# Fitting a helical minibinder to an MPN domain-containing protein

How do you cover a greasy patch whose rim carries charged side chains and exposed backbone? Burying nonpolar surface generally favors binding, but polar groups that lose their water need new partners. That was the problem posed by this site on an MPN domain-containing protein from Lactobacillaceae. All structures and binding outcomes here were computed, not measured.

Target sequence: MKQIGTKTEGQTKLTIGTQAGSSRTVGIALSDEMSDLRQETLLLLALNVKNQVVARCEVFRGTVDACVAHPRDVFYQAIVANAARVIVAHNHPSGLAKPSPSDQEFGQRLWLAGQLLGIELLDCFIVGRHSYFSFGEHDLFNAVTLPEILAEKDTATS

Starting minibinder, 91 residues: MSERAYAERALRIWRERSEELLRIAAGSSEEQRALLRFFLDVARPSEDPEAIRERLEMIFKREELLAEFFRKYGLPDVGDAYLDMMRELKQ

Computed backbone of the complex, before any changes:
């Protein structure tokens, strides 16, 4: 960080009031913010109808394999924040932004929950080391049917 | 009614009416039943007495939309019963 002027050079952060732009702009900002986190952290960005950030909520911190992050818990925070729409992201401390099958299922179930609750999930991001994976950019919300979203994958049962 | 009493009543109604909705859907396809179970799980009111009213108010605002969604998805009797459930929760 450059000491003169007190500004952080080269960083773009999605602070309160910031317009959430393209998936690329948002993904780069999230990557800059979350790449160095030591623990897996699930971040919710609550947006108003103009796609401006009105709240930032850390919904979960720890390993996703604990399965404590449920769409219900994510959307509870969205309701408390009075969100019109949401963006959700989590980081992989390993540095790999590629979603696991469980990450894909979780992101798709979040999308469906948003449709049912009327709080649209605009995108879901996985953040790696200086990289991101956007579900929207990869058409992961459009490439699956309701039966596929609702069918639980038994490979991770118990 | 106190916040605790409100929450206990709302959770009881939610539980009982969810069971009724699942009974109504018992003859429906697995896909239709899975959607109903997913919705009931996602929309289940918070057990926190301080938060349950706000959660229910958001659901109430969208009750017609959700009932129509169930009707469109092939669960018309569920849609009608869902509105009955919403009316009871509001009492």
């Amino acid at each position: 960080m450059k000491q003169i002027g007190t500004k952080t050079e080269g960083q773009t952060k999605l602070t309160i009031g910031t317009q959430a732009g393209s998936s690329r702009t948002v993904g780069i900002a999230l990557s800059d913010e979350m790449s160095d986190l030591r623990q897996e952290t699930l971040l919710l960005l609550a947006l108003n109808v103009k796609n401006q950030v009105v709240a930032r909520c850390e919904v979960f911190r720890g390993t996703v394999d604990a399965c404590v992050a449920h769409p219900r818990d994510v959307f509870y925070q969205a309701i408390v924040a009075n969100a019109a729409r949401v963006i959700v992201a989590h980081n992989h401390p390993s540095g790999l932004a590629k979603p696991s099958p469980s990450d894909q299922e979780f992101g798709q179930r979040l999308w469906l929950a948003g449709q049912l609750l009327g709080i649209e999930l605009l995108d879901c991001f996985i953040v790696g080391r200086h990289s991101y994976f956007s579900f929207g950019e990869h058409d992961l919300f459009n490439a699956v049917t309701l039966p596929e979203i609702l069918a639980e994958k038994d490979t991770a049962t118990s | 009614m106190s916040e605790r009493a409100y929450a206990e009543r709302a959770l009881r109604i939610w539980r009982e009416r969810s069971e009724e909705l699942l009974r109504i859907a018992a003859g429906s396809s697995e896909e239709q039943r899975a959607l109903l179970r997913f919705f009931l799980d996602v929309a289940r009111p918070s057990e926190d007495p301080e938060a349950i009213r706000e959660r229910l108010e958001m659901i109430f605002k969208r009750e017609e939309l959700l009932a129509e969604f169930f009707r469109k998805y092939g669960l018309p009797d569920v849609g009608d019963a869902y509105l009955d459930m919403m009316r009871e929760l509001k009492q």

In the starting model, the binder's second helix laid Leu35, Phe38, Phe39 and Val42 across a helical patch that included target Leu112, Ala113, Leu116, Leu117 and Leu150. The following loop passed target Arg72 and Tyr76, and the third helix ran from target Ile79 toward Leu116 and Leu146. Each design below changed one binder residue in the parent sequence, meaning the best design at that point.

## Around target Tyr76

As long as Ser46Lys was included, the binder was predicted to track the parent sequence closely. Ser46, in the binder's loop, rested against target Tyr76. Lysine kept that contact and added a salt bridge to target Asp73. Binder Asp48 also gained packing and a hydrogen bond with Tyr76, and binder Arg62 bonded to the backbone of target Gln115, while binder Ala34 lost touch with target Leu150. Exposed polar pairs often barely repay the cost of shedding water, which may be why the additions brought no clear gain. Serine stayed.

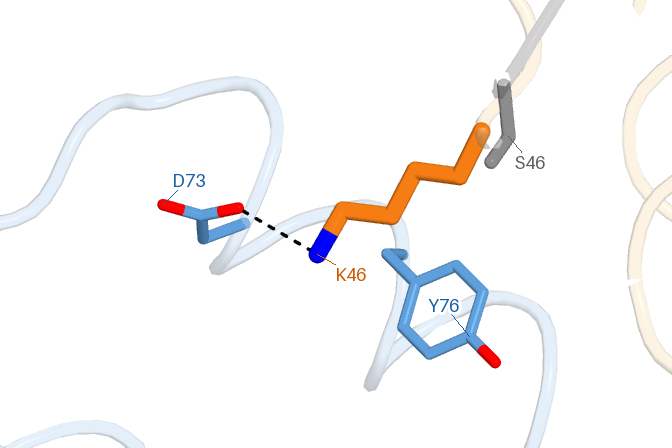
Ser46Lys beside target Asp73 and Tyr76, with the old side chain in gray, the new one in orange and target residues in blue. Only one of the repeated predictions is pictured each time, with dashes for its possible hydrogen bonds; the text follows the consensus of the predictions, so the two can differ.

Per the calculations, Arg55Tyr appeared to boost binding greatly. Arginine at this third-helix position had leaned only on target Ile79. Tyrosine lay against both Ile79 and Tyr76, and binder Met58 picked up a contact with target Asn82. A broad, neutral ring probably suited this aromatic and aliphatic surface better than a flexible, charged chain. Tyr55 became part of the parent sequence.

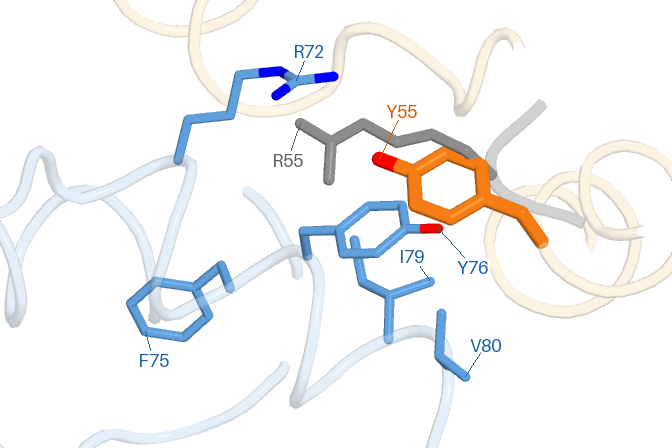
Arg55Tyr among target Arg72, Phe75, Tyr76, Ile79 and Val80.

## The second helix and its adjoining loop

With Glu31Tyr, the binder's predicted hold on the target was essentially unchanged. Glutamate had touched target Pro147, whereas tyrosine spread over Leu146, Pro147 and Leu150. Binder Phe69 also gained a contact with target Gln115. The contacts alone did not explain why wider coverage earned nothing, and the change was not kept.

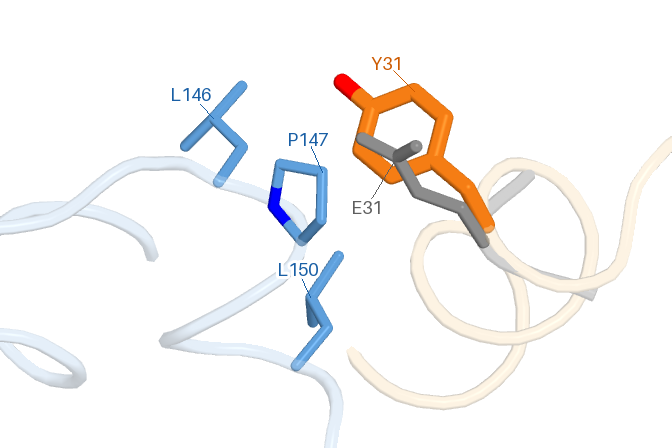
Glu31Tyr with target Leu146, Pro147 and Leu150.

Leu35Ser, the modelling suggested, might render the binder far less potent at binding than the parent sequence. Leucine had sat against target Leu116 and Leu150. The serine variant could not be placed reliably on the target, so its contacts were unknown. A small hydroxyl side chain would presumably leave those leucines poorly covered. The parent sequence kept Leu35.

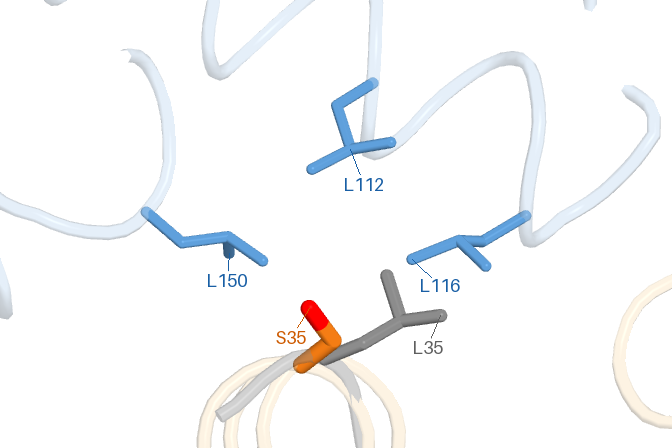
Leu35Ser, overlaid on the parent's pose, with target Leu112, Leu116 and Leu150.

With Leu35Phe installed, the design was expected to prove a far inferior binder, and it was dropped. Again, no trustworthy arrangement emerged to compare with leucine's packing on target Leu116 and Leu150. Since phenylalanine is also hydrophobic, greasiness alone seemed insufficient. A flat, rigid ring may have fitted badly where a branched chain had nested.

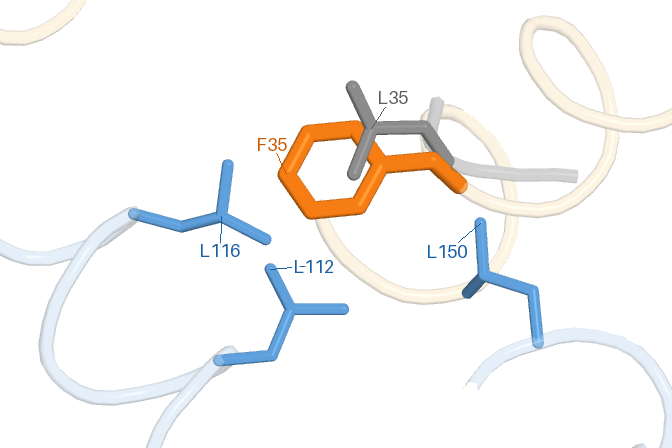
Leu35Phe, superimposed on the parent's pose, near target Leu112, Leu116 and Leu150.

The computed binding verdict on Arg37His was steady. Neither arginine nor histidine at this second-helix position made a lasting contact with the target, which probably explained the indifference. A backbone hydrogen bond appeared between binder Pro45 and target Arg72 without evident benefit, and Arg37 remained.

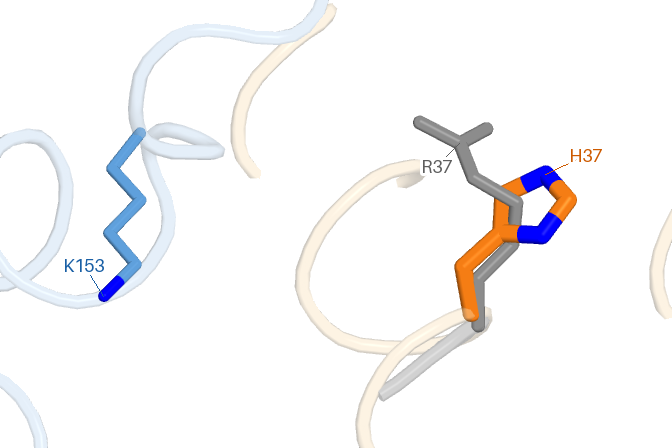
Arg37His with target Lys153.

As long as Leu35Trp was present, the binder was predicted to underperform the parent sequence by a wide margin. Where leucine had met target Leu116 and Leu150, the bulky indole left the model without a dependable binding mode. With a small polar residue and both aromatics faring badly, the likeliest reading was that this position needed a nonpolar side chain of about leucine's size and shape. Leucine was retained.

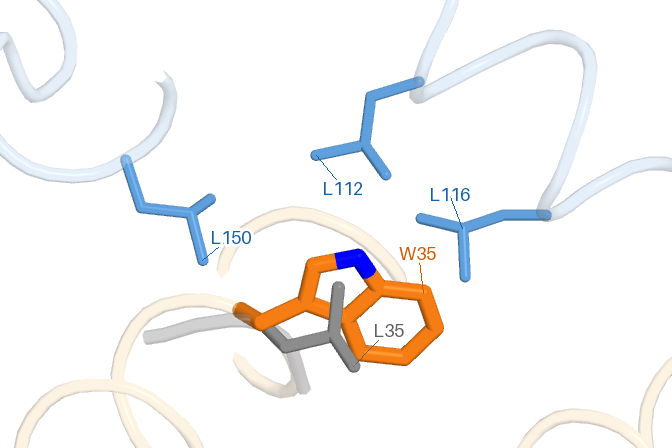
Leu35Trp, placed on the parent's pose, alongside target Leu112, Leu116 and Leu150.

Going by the predictions, Arg44Ala appeared to be neutral. In the binder's loop, Arg44 had packed against target Arg72 and made a backbone hydrogen bond to it, at the price of bringing positive charges together. Alanine removed the repulsion but only grazed Arg72. The relief and the lost contact may have cancelled out, and the change was not carried forward.

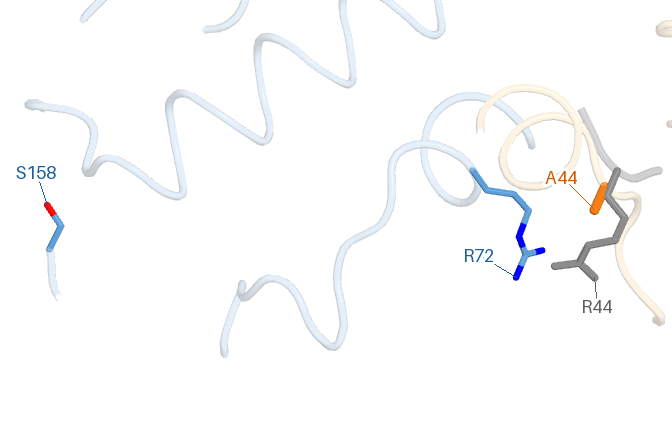
Arg44Ala with target Arg72 and Ser158.

## The helix end at target Gln115 and Leu116

With Phe69Asn, the binder's modelled hold on the target tightened greatly. Phenylalanine on the third helix had rested on target Leu116. Asparagine instead formed hydrogen bonds to the backbone of target Gln115 and Leu116. These residues lie in the last turn of a helix, where carbonyl groups typically lack their usual helical partners, so a short amide plausibly supplied what a phenyl ring could not.

Other contacts appeared as well. Binder Tyr73 settled against target Leu116, perhaps replacing the lost aromatic cover, binder Ile59 met target Ile79, and binder Pro45 made a backbone hydrogen bond to target Arg72. Asn69 joined Tyr55 in the parent sequence.

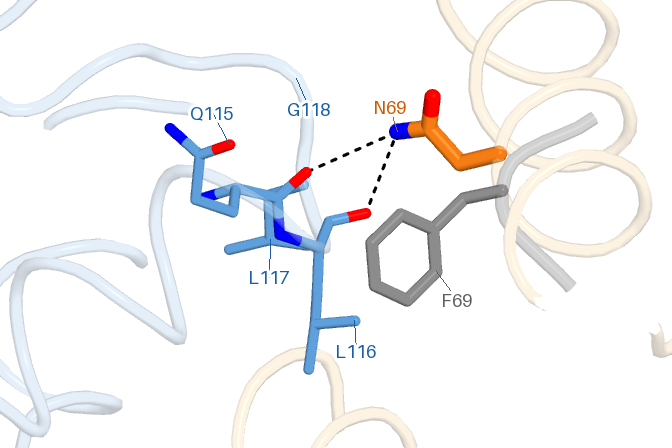
Phe69Asn next to target Gln115, Leu116, Leu117 and Gly118.

## Near target Leu150, and the binder's first helix

Ala34Gln looked likely, in the models, to leave the binder about as potent at binding as the parent sequence. Both alanine and glutamine at this second-helix position touched target Leu150. The longer side chain found no hydrogen-bond partner on the target, so its amide probably added little. Ala34 stayed.

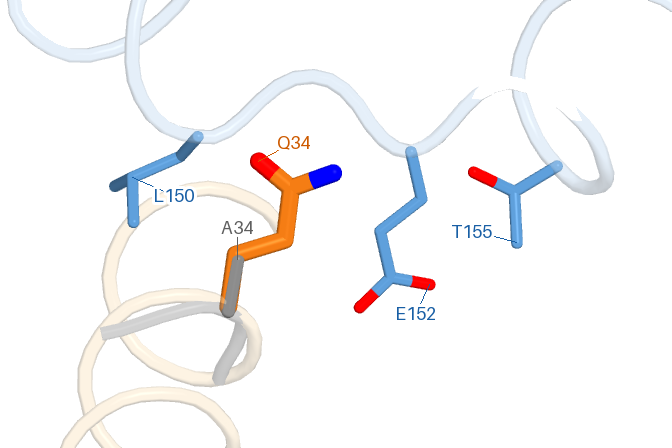
Ala34Gln with target Leu150, Glu152 and Thr155.

With Ala5Gly installed, the design was predicted to be a roughly equivalent binder. This position lay in the first helix, and neither residue engaged the target consistently. Glycine tends to destabilize helices, but no such cost showed in the comparison. The parent sequence was left alone.

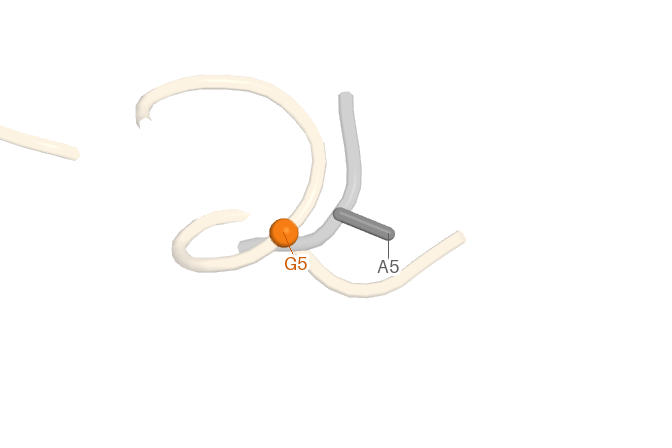
Ala5Gly in the binder, with no target residue close enough to be drawn.

## Along target Leu117, Gly118 and Ile119

For Leu65Val, the predicted verdict was that binding held steady. Leucine on the third helix had lain over target Gly118, which the shorter valine scarcely reached. That contact therefore seemed to contribute little, and the change was not adopted.

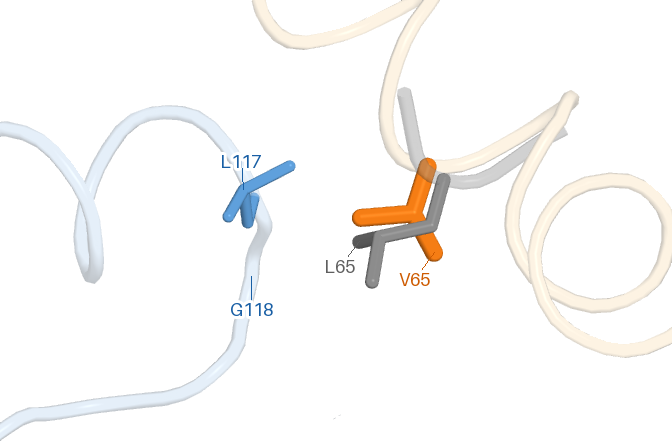
Leu65Val beside target Leu117 and Gly118.

With Leu66Ser included, the binder was expected to keep pace with the parent sequence. This third-helix position traded packing against target Leu117 for a hydrogen bond to the backbone of target Leu116. Binder Arg62 gained a hydrogen bond to target Asn82, while binder Leu35 and Val42 lost their respective contacts with target Leu150 and Leu117. Polar gains may have offset nonpolar losses. Leu66 remained.

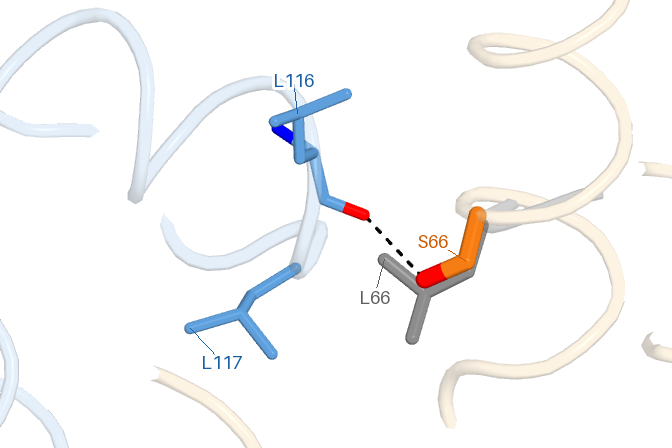
Leu66Ser with target Leu116 and Leu117, the parent binder overlaid on the variant's pose.

Per the modelling, Arg62Ala appeared to compromise binding. From the third helix, arginine had reached the target's loops, bonding to the backbone of Ala83 and lying against Ile119. Alanine kept no stable contact. Arginine offers both a hydrocarbon stem for packing and a tip that donates hydrogen bonds, and losing these probably accounted for the decline. Arg62 was kept.

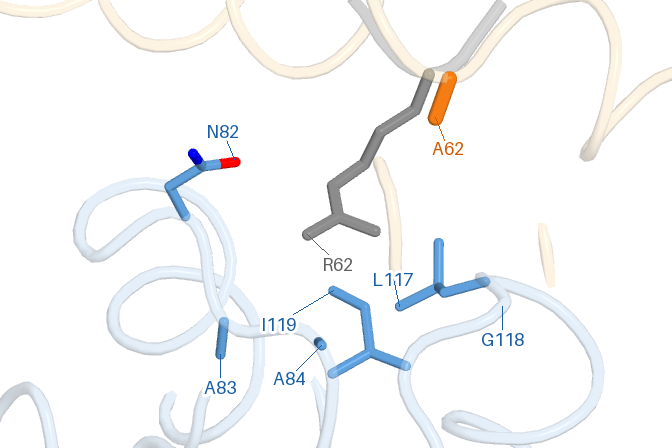
Arg62Ala among target residues including Asn82, Ala83, Gly118 and Ile119.

## The face bearing target Tyr76 and Ile79

With Tyr55Ala, the binder's predicted hold loosened sharply. Tyrosine had covered target Tyr76 and Ile79, whereas alanine only brushed Ile79 and Val80. Taken with the arginine comparison, this suggested that tyrosine's advantage came from the ring filling the space, beyond merely removing a charge. Tyr55 stayed in place.

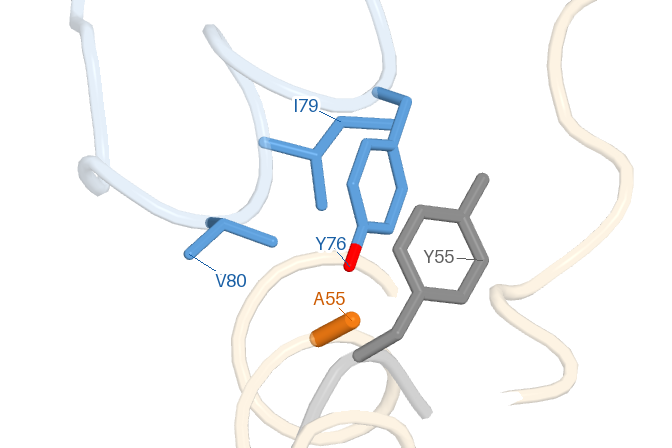
Tyr55Ala facing target Tyr76, Ile79 and Val80.

Ser46Pro, by the calculations, might render the binder more potent at binding than the parent sequence. Serine and proline both packed against target Tyr76, so no new partner explained the gain. Proline restricts the backbone and often stacks well on aromatic rings, and it may have steadied the loop or improved the existing contact. Either would fit the neutral result for flexible lysine in an earlier background. Pro46 was carried forward.

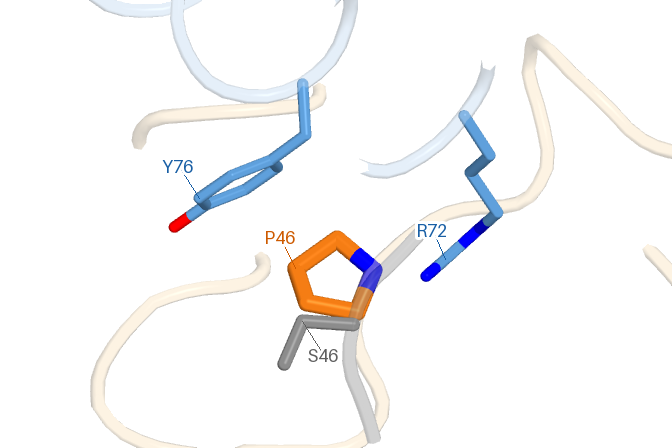
Ser46Pro with target Arg72 and Tyr76.

## The interface as a whole

The best design overall carried Ser46Pro/Arg55Tyr/Phe69Asn. It was predicted to bind far better than the starting design, and its interface was modelled with confidence.

Final sequence: MSERAYAERALRIWRERSEELLRIAAGSSEEQRALLRFFLDVARPPEDPEAIREYLEMIFKREELLAENFRKYGLPDVGDAYLDMMRELKQ

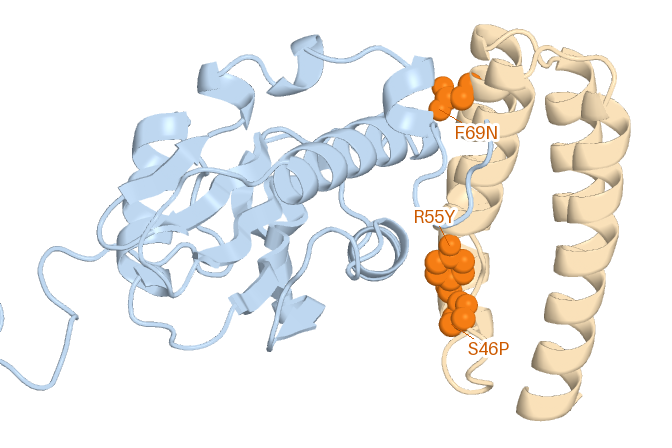
The final complex, with the target in pale blue, the binder in pale orange and the side chains of Ser46Pro/Arg55Tyr/Phe69Asn as orange spheres.

The predictions favored a closely fitted nonpolar center. Binder position 35 needed leucine, among the residues tried, against target Leu112, Leu116 and Leu150. Binder Phe38, Phe39 and Val42 completed that patch, although their roles were not tested by substitution. Around target Tyr76, the preference was for rings, with tyrosine at binder position 55 also covering target Ile79, and proline at binder position 46.

At the rim, the predictions favored side chains that could hydrogen-bond to target backbone: a short amide at binder position 69 for Gln115 and Leu116, and a long arginine at binder position 62 for Ala83. They argued against serine or aromatics at binder position 35, phenylalanine at 69, and trimming 55 or 62 to alanine. Extra contacts alone were a poor guide, since neither a salt bridge from position 46 nor wider packing from position 31 clearly improved predicted binding.